A surface that mixes exposed hydrophobic side chains with charges of both signs poses a double problem: a binder must cover the greasy patches without stranding the charges beside them. The target here, a carboxymuconolactone decarboxylase family protein from an unclassified Pseudomonas, presented such a surface to an antibody Fv.

Target: MSASMDTGREHQNRYPQKFTELNDNVLFGDMWTRTELKPRECSLATVVAMVAMYRLEQLLFDLKRALDNGLCVDELAEVITHLAFYSGWPTAASALNFLSELQACLPIRQE

Starting Fv: VH: EVQLVESGGGLIQPGGSLRLSCVVSGFTFSDYKMSWIRQAPGKGLEWVSVIYVQGDTYYADSVKGRFTISRDSSQNTLYLQMNSLRAEDTAVYYCARELGGLNAWGQGTLVTVSS VL: DIQMTQSPSPLSASVGDRVTITCQASQDIYPFLNWYQQKPGKAPKLLIHDASNLRAGVPSRFSGSGSGTDFTFTISSLQPEDIATYYCQQSLISPSTFGGGTKVEIK

The predicted pose of the binder on its target:
Amino acid sequence: MSASMDTGREHQNRYPQKFTELNDNVLFGDMWTRTELKPRECSLATVVAMVAMYRLEQLLFDLKRALDNGLCVDELAEVITHLAFYSGWPTAASALNFLSELQACLPIRQE
Amino acid sequence: EVQLVESGGGLIQPGGSLRLSCVVSGFTFSDYKMSWIRQAPGKGLEWVSVIYVQGDTYYADSVKGRFTISRDSSQNTLYLQMNSLRAEDTAVYYCARELGGLNAWGQGTLVTVSS
Amino acid sequence: DIQMTQSPSPLSASVGDRVTITCQASQDIYPFLNWYQQKPGKAPKLLIHDASNLRAGVPSRFSGSGSGTDFTFTISSLQPEDIATYYCQQSLISPSTFGGGTKVEIK
């Protein structure tokens, strides 16, 4: 099994069933589908939290979702740069590295 | 309730043009990445085109230069302009919204390209 | 373009069987892979997003796993209503690509 294997049925004794249930039904099924904030705004808040708390192991997912939800690379870079002055330069530098890795996977805009 | 309704399909000769429409309700569609996906009779799903929230557009190589995706936010409508149609463009065309995957789909509109 | 190779296709199984479908990407797509179910005459439905996250309302007998290039979709106990074609889709790069599909049939 790869190191990224997570919550399949063969693994339910290793992972709390309640944690998975809350992740699927509440986080993604409810919080991300509420309308008080646009998906773009939810993504901005989430990226800020992950960078500020040095949760870089989750940042690639949240940067990718942010791009899908309407933040662009320049906006994300600006947010991360701003956070360097509040949350620390090392976490911001590491976050910029993850953003660059993701940007390298994206197709070049033709317009 | 989130709904997407495609229209504009029909029978057309090779070389012809059609414009497909996807009218959405239950969400502000300009806040979401939107795609066209097609399925030829008896075949699998093929991604055709996407428009990002910021307006960037991308196309499958098989349709690039012939198809144009666009949107009219005031009418909550997504469009696919299809020019220079070929027999291999025959398919059911779906529009779909992205939020953690393609989480809402229309029922599709059939485009048949034959002589 | 990222090619997605899906297997088996087709698949026959009995009610109650464990069904496993695999999807292989031609390059690293991290966990950015989705699974869809399509019943005859209907639009596809999203079941699983980002490799392993079950969409709300989808029965818990469905699961997914994997990261990188190798992904697995499992139905722990096949039910008659699970007869459908299943597709994987990479969502890392536009143009997004689907696997060829796996038609699941009752034996």

Numbering ran sequentially along each chain. All structures and binding outcomes were computer predictions, not measurements. Each round was compared with the baseline, the best design up to that point.

Round 1 made heavy K33N in CDR-H1, where the lysine formed a salt bridge with target D68 but lay near the like charge of target K64. Predicted binding was essentially unchanged, and the baseline stood. Asparagine hydrogen-bonded to the D68 backbone, which, with relief of the repulsion, may have offset the lost bridge.

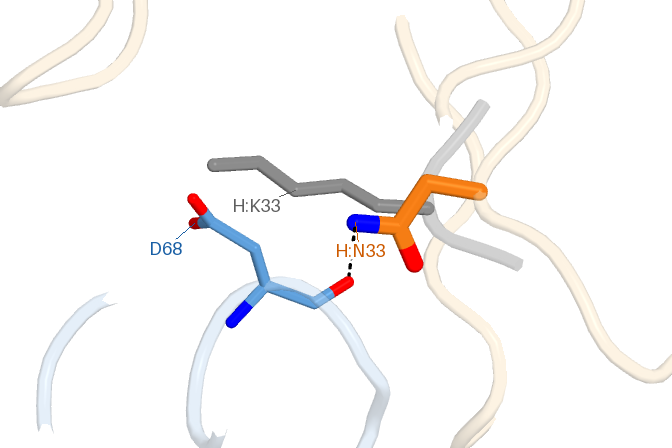
Heavy K33N beside target D68, with the old side chain gray, the new one orange and target residues blue. Here and below, any dashes link polar atoms that lie close in one sampled model; a bond that most other predictions lack is treated as absent in the text.

In round 2, light S94E replaced a CDR-L3 serine that only grazed target P107. The edit was computed to be favorable and entered the baseline. Glutamate packed against P107, suggesting that its greater reach helped; no salt bridge appeared.

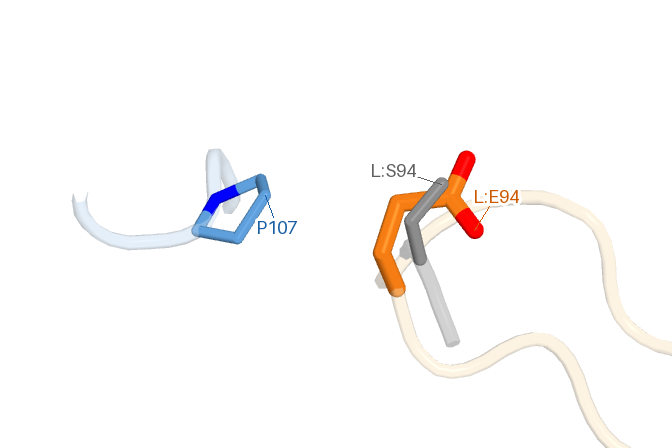
Light S94E beside target P107.

Round 3 combined heavy Q54Y, heavy G100L and light Y30F. In CDR-H2, Q54 hydrogen-bonded to target E75 and the G70 backbone; in CDR-H3, G100 skirted target R65; in CDR-L1, Y30 lay against target L60. The set was computed to be neutral and was not kept. Y54 packed against target G70, L71 and C72, L100 against target F28, W32 and R65, and F30 against target M5. Added packing may merely have balanced lost hydrogen bonds.

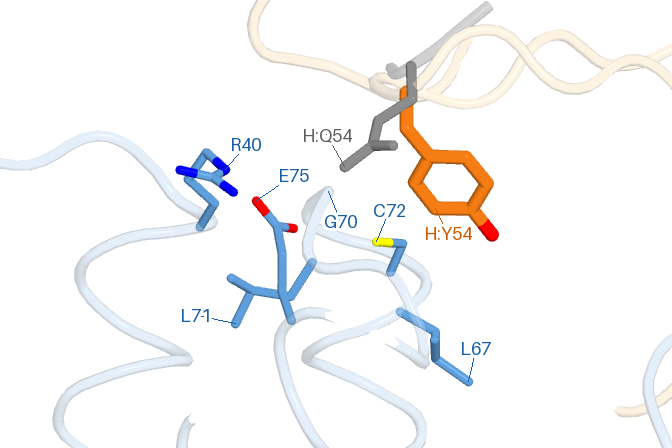
Heavy Q54Y with target G70, L71, C72, E75 and nearby residues.

Round 4 returned to the lysine paired with target D68, making heavy K33M. This variant was predicted to bind more weakly and was discarded. Methionine still touched D68 but offered no salt bridge or hydrogen bond. Since asparagine had been tolerated, the position probably needed a polar partner for D68, charged or not.

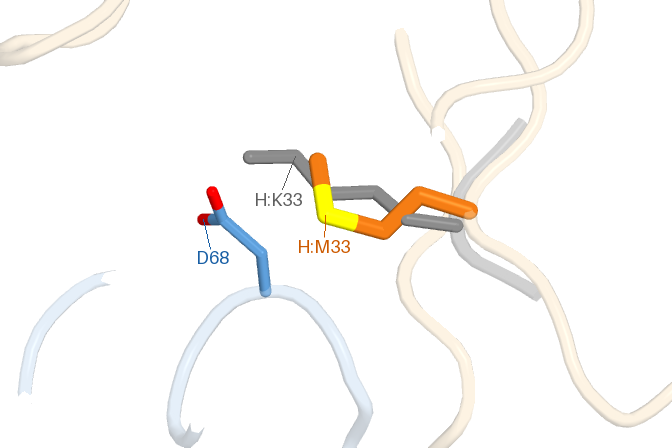
Heavy K33M beside target D68.

Round 5 joined heavy Q54Y to light P31A and N53R. Q54 had its two hydrogen bonds, P31 lacked a steady contact, and N53 in CDR-L2 hydrogen-bonded to target N23 and touched target F28. Predicted binding hardly moved, so the baseline remained. Y54 again covered target G70 through C72, A31 made no lasting contact, and R53 kept F28 but lost N23. Packing again seemed to compensate for polar losses.

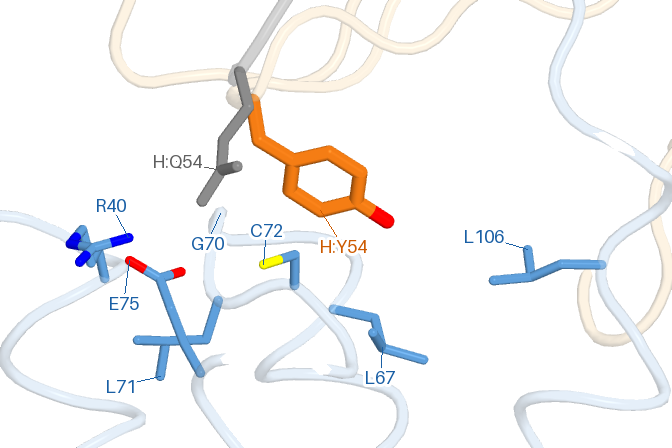
Heavy Q54Y among target residues including L67, G70, C72 and E75.

Round 6 introduced heavy Y52L and Y58W with light D50E and N53Q. Y52 brushed target L67, Y58 rested on target P107, D50 on target F61, and N53 engaged target N23 and F28. The combination was computed to be strongly unfavorable and was dropped. Although W58 added target R109 and E50 formed a salt bridge with target R65, the pose shifted, L52 lost contact, and light H49 and Q53 no longer packed on F28. Those losses may have outweighed the gains, but no single edit could be blamed.

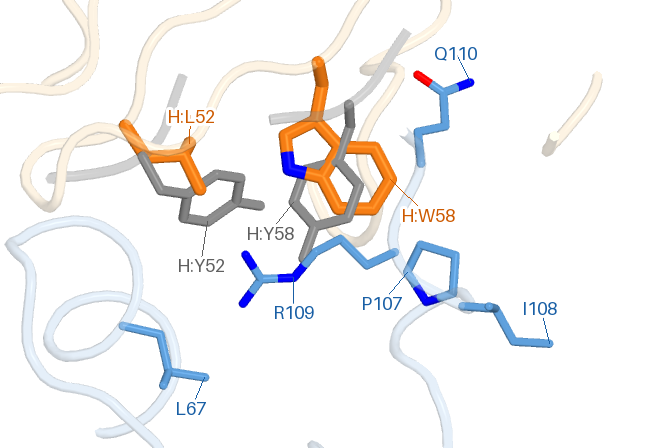
Heavy Y58W and Y52L with target L67 and P107 through Q110.

Light A56W, in round 7, enlarged a CDR-L2 alanine at the fringe of target D24, N25 and G29. Weaker binding was predicted, and alanine stayed. Tryptophan packed against N25, so the contacts did not explain the decline; a large ring may have suited this polar edge poorly.

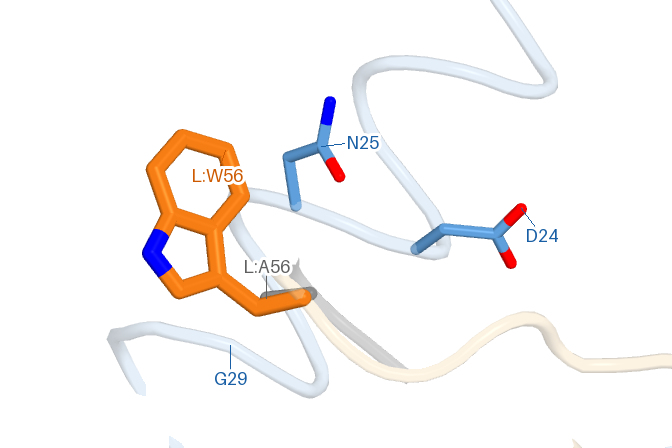
Light A56W near target D24, N25 and G29.

Round 8 brought together heavy G100L, light Y30F and light I93P. G100 lay just within reach of target R65, Y30 touched target L60, and I93 touched target C105. The variant was predicted to bind more tightly and became the baseline. L100 packed against target F28 and R65, F30 against target L60 and E101, and P93 retained C105. Leucine plausibly covered exposed aromatic surface while proline stiffened CDR-L3. The first two edits had also appeared in neutral round 3, so context apparently mattered.

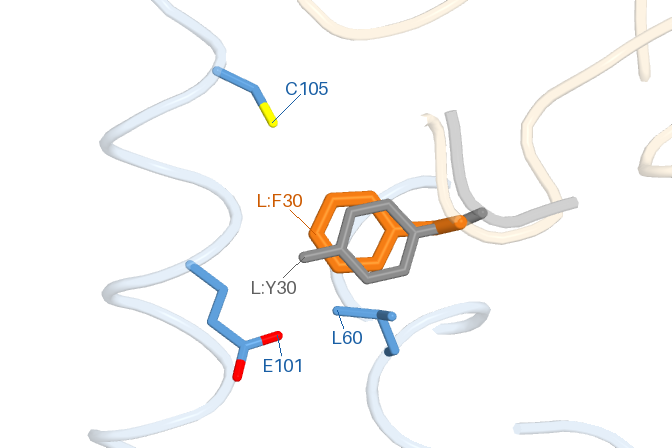
Light Y30F with target L60, E101 and C105.

Round 9 replaced three acids through heavy D56Y, heavy E98P and light D50N. D56 grazed target R109, E98 pressed against the like-charged target D68, and D50 now touched target F61 and formed a salt bridge with target R65. The result was computed to be highly unfavorable and was set aside. No reliable pose emerged, leaving the lost bridge or a proline-distorted CDR-H3 as conjectures.

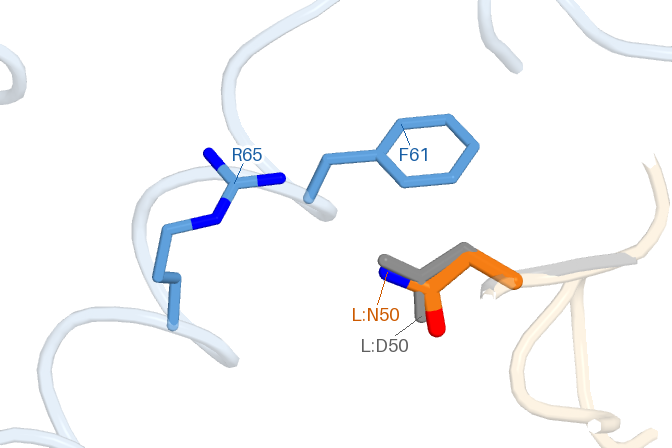
Light D50N, laid onto the earlier design's pose, with target F61 and R65.

In round 10, heavy Y32H accompanied light L54I, L92H and P93L. Y32 packed against target P39, L54 skimmed target D24, L92 met target K64 and C105, and P93 also met C105. Predicted binding was far weaker, and the baseline held. In a shifted pose, H32 scarcely reached P39 and H92 lost K64, while I54 and L93 kept their predecessors' partners. The more polar histidines may have been poor substitutes for hydrophobic packing.

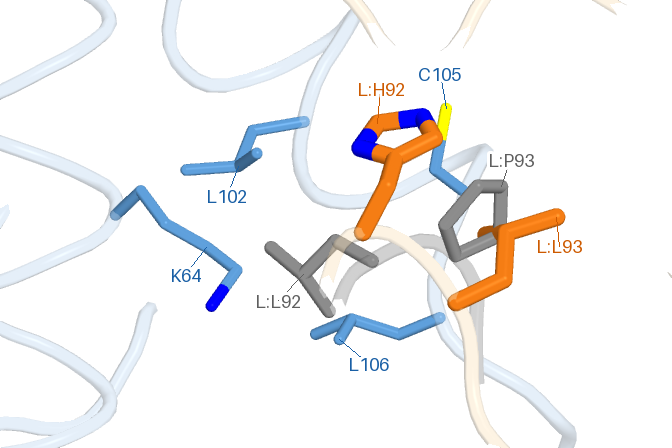
Light L92H and P93L with target K64, L102, C105 and L106.

Round 11 made heavy Q54Y with light P31A, H49R and N53R. Q54 hydrogen-bonded to target G70 and E75, P31 now touched target F61, and both N53 and framework H49 touched target F28. This set was computed to be favorable and was carried forward. Y54 spread over target L67, G70, L71 and C72; A31 kept F61; R49 kept F28 despite the nearby positive charge of target R65; and R53 made only glancing contacts. Broader aromatic packing may have helped, but three of these edits had been neutral together in round 5, so H49R or the changed baseline could have made the difference.

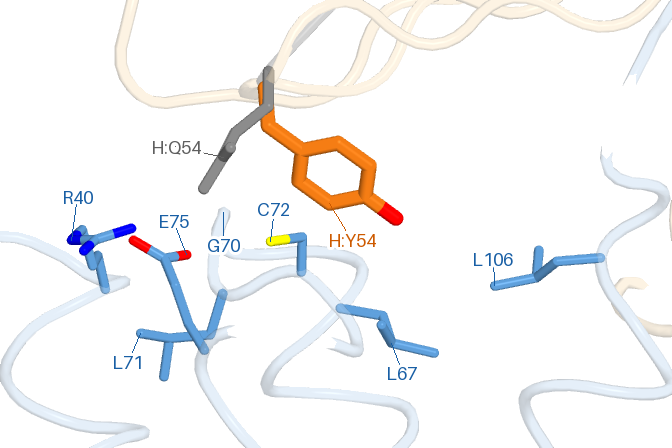
Heavy Q54Y with target L67, G70, L71, C72 and their neighbors.

Round 12 applied heavy K33N, T57D, L99Q and L100V. K33 paired with target D68, T57 grazed target Q110, L99 brushed target W32 and T33, and L100 packed against target F28. The variant was predicted to bind much more weakly and was rejected. The pose moved: N33 hydrogen-bonded to the target L67 backbone, D57 paired with target R109, and Q99 and V100 made only marginal contacts. The new salt bridge apparently could not repay the loss of D68 pairing and F28 packing.

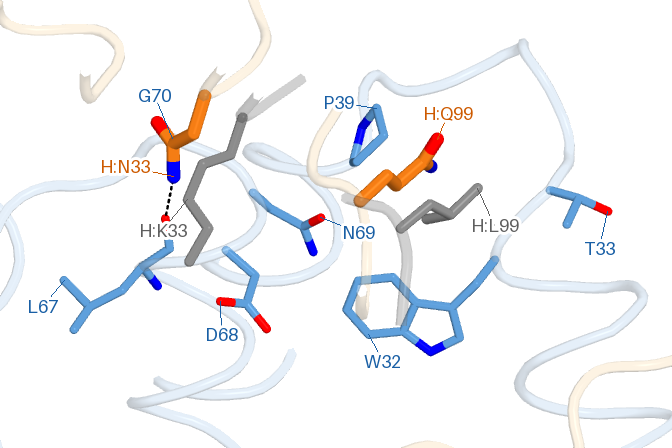
Heavy K33N and L99Q with target W32, T33, P39 and L67 through G70.

Round 13 made heavy L100A alone, trimming the leucine that rested on target F28. The edit was computed to be unfavorable, so leucine remained. Alanine merely grazed target R65, and the pose shifted. Consistent with the glycine and valine variants, this suggested that the position needed enough length to reach F28.

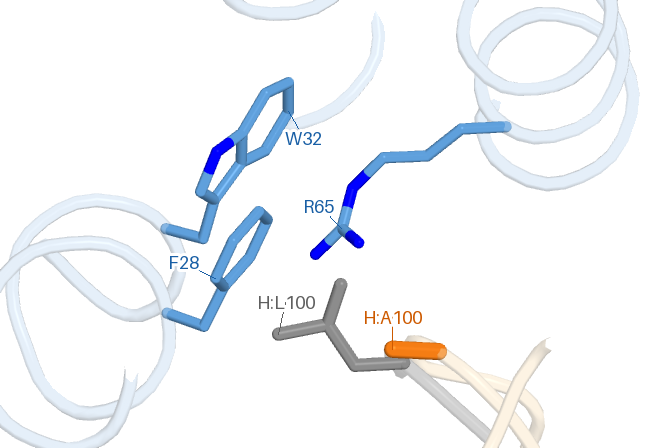
Heavy L100A with target F28, W32 and R65.

Round 14 combined heavy Y32G, T57S and L99A with light L92E. Y32 covered target P39 and L92 covered target K64 and C105, while T57 lightly touched target Q110 and L99 target W32 and T33. Much weaker binding was predicted, and nothing was retained. The complex could not be placed with confidence, though stripping several hydrophobic side chains at once was a plausible cause.

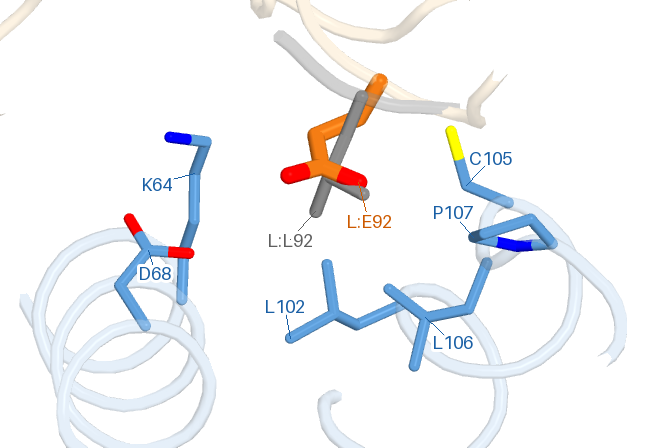
Light L92E with target K64, D68, C105 and nearby residues.

Round 15 introduced heavy Y59R with light D50I and P95G. Y59 brushed target Q110, D50 touched target F61, and P95 had no stable contact. The set was computed to be very unfavorable and was not adopted. I50 kept F61, and neither R59 nor G95 held the target, but the pose shifted and heavy D31, Y32 and E98 lost target K38, P39 and D68, respectively. A looser CDR-L3 or the missing acid may have contributed.

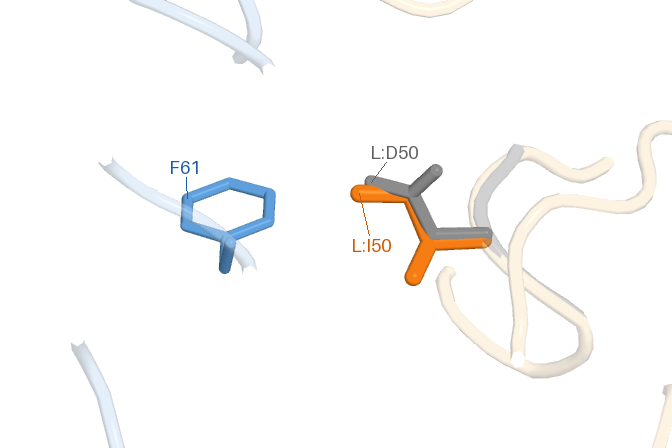
Light D50I beside target F61, with the old binder laid onto the new pose.

The best design was therefore that of round 11, carrying heavy Q54Y and G100L and light Y30F, P31A, H49R, N53R, I93P and S94E. It had a confidently modelled interface and was predicted to bind far more tightly than the starting Fv.

Final Fv: VH: EVQLVESGGGLIQPGGSLRLSCVVSGFTFSDYKMSWIRQAPGKGLEWVSVIYVYGDTYYADSVKGRFTISRDSSQNTLYLQMNSLRAEDTAVYYCARELLGLNAWGQGTLVTVSS VL: DIQMTQSPSPLSASVGDRVTITCQASQDIFAFLNWYQQKPGKAPKLLIRDASRLRAGVPSRFSGSGSGTDFTFTISSLQPEDIATYYCQQSLPEPSTFGGGTKVEIK

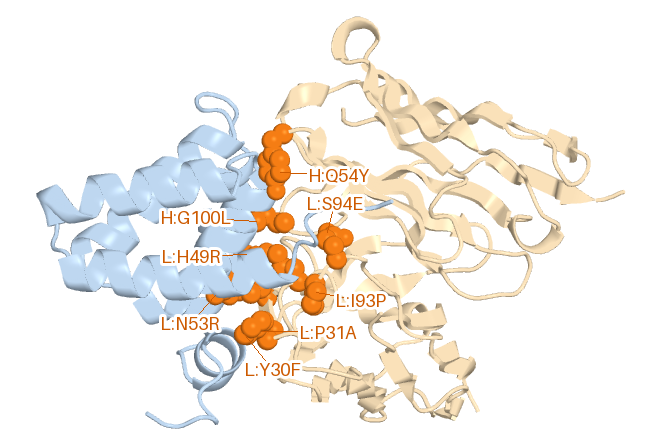
The final complex, with the target pale blue, the binder pale orange and side chains that differ from the start as orange spheres.

Single edits gave the clearest lessons. The predictions favored lysine or asparagine at heavy 33 for target D68, leucine at heavy 100 to reach target F28, and glutamate over serine at light 94, near target C105 and P107.

With less certainty, they favored aromatic rings at heavy 32 for target P39, heavy 54 for target L67 and G70 through C72, and heavy 58 for target P107. Light F30 and the untested F32 covered the patch around target L60 and F61, while light L92 and P93 supplied nonpolar packing on target C105. Aspartate at light 50 appeared worth preserving, although it was only ever replaced alongside other edits.

The predictions disfavored methionine at heavy 33, alanine at heavy 100, tryptophan at light 56, and combinations that gained a salt bridge while giving up established packing.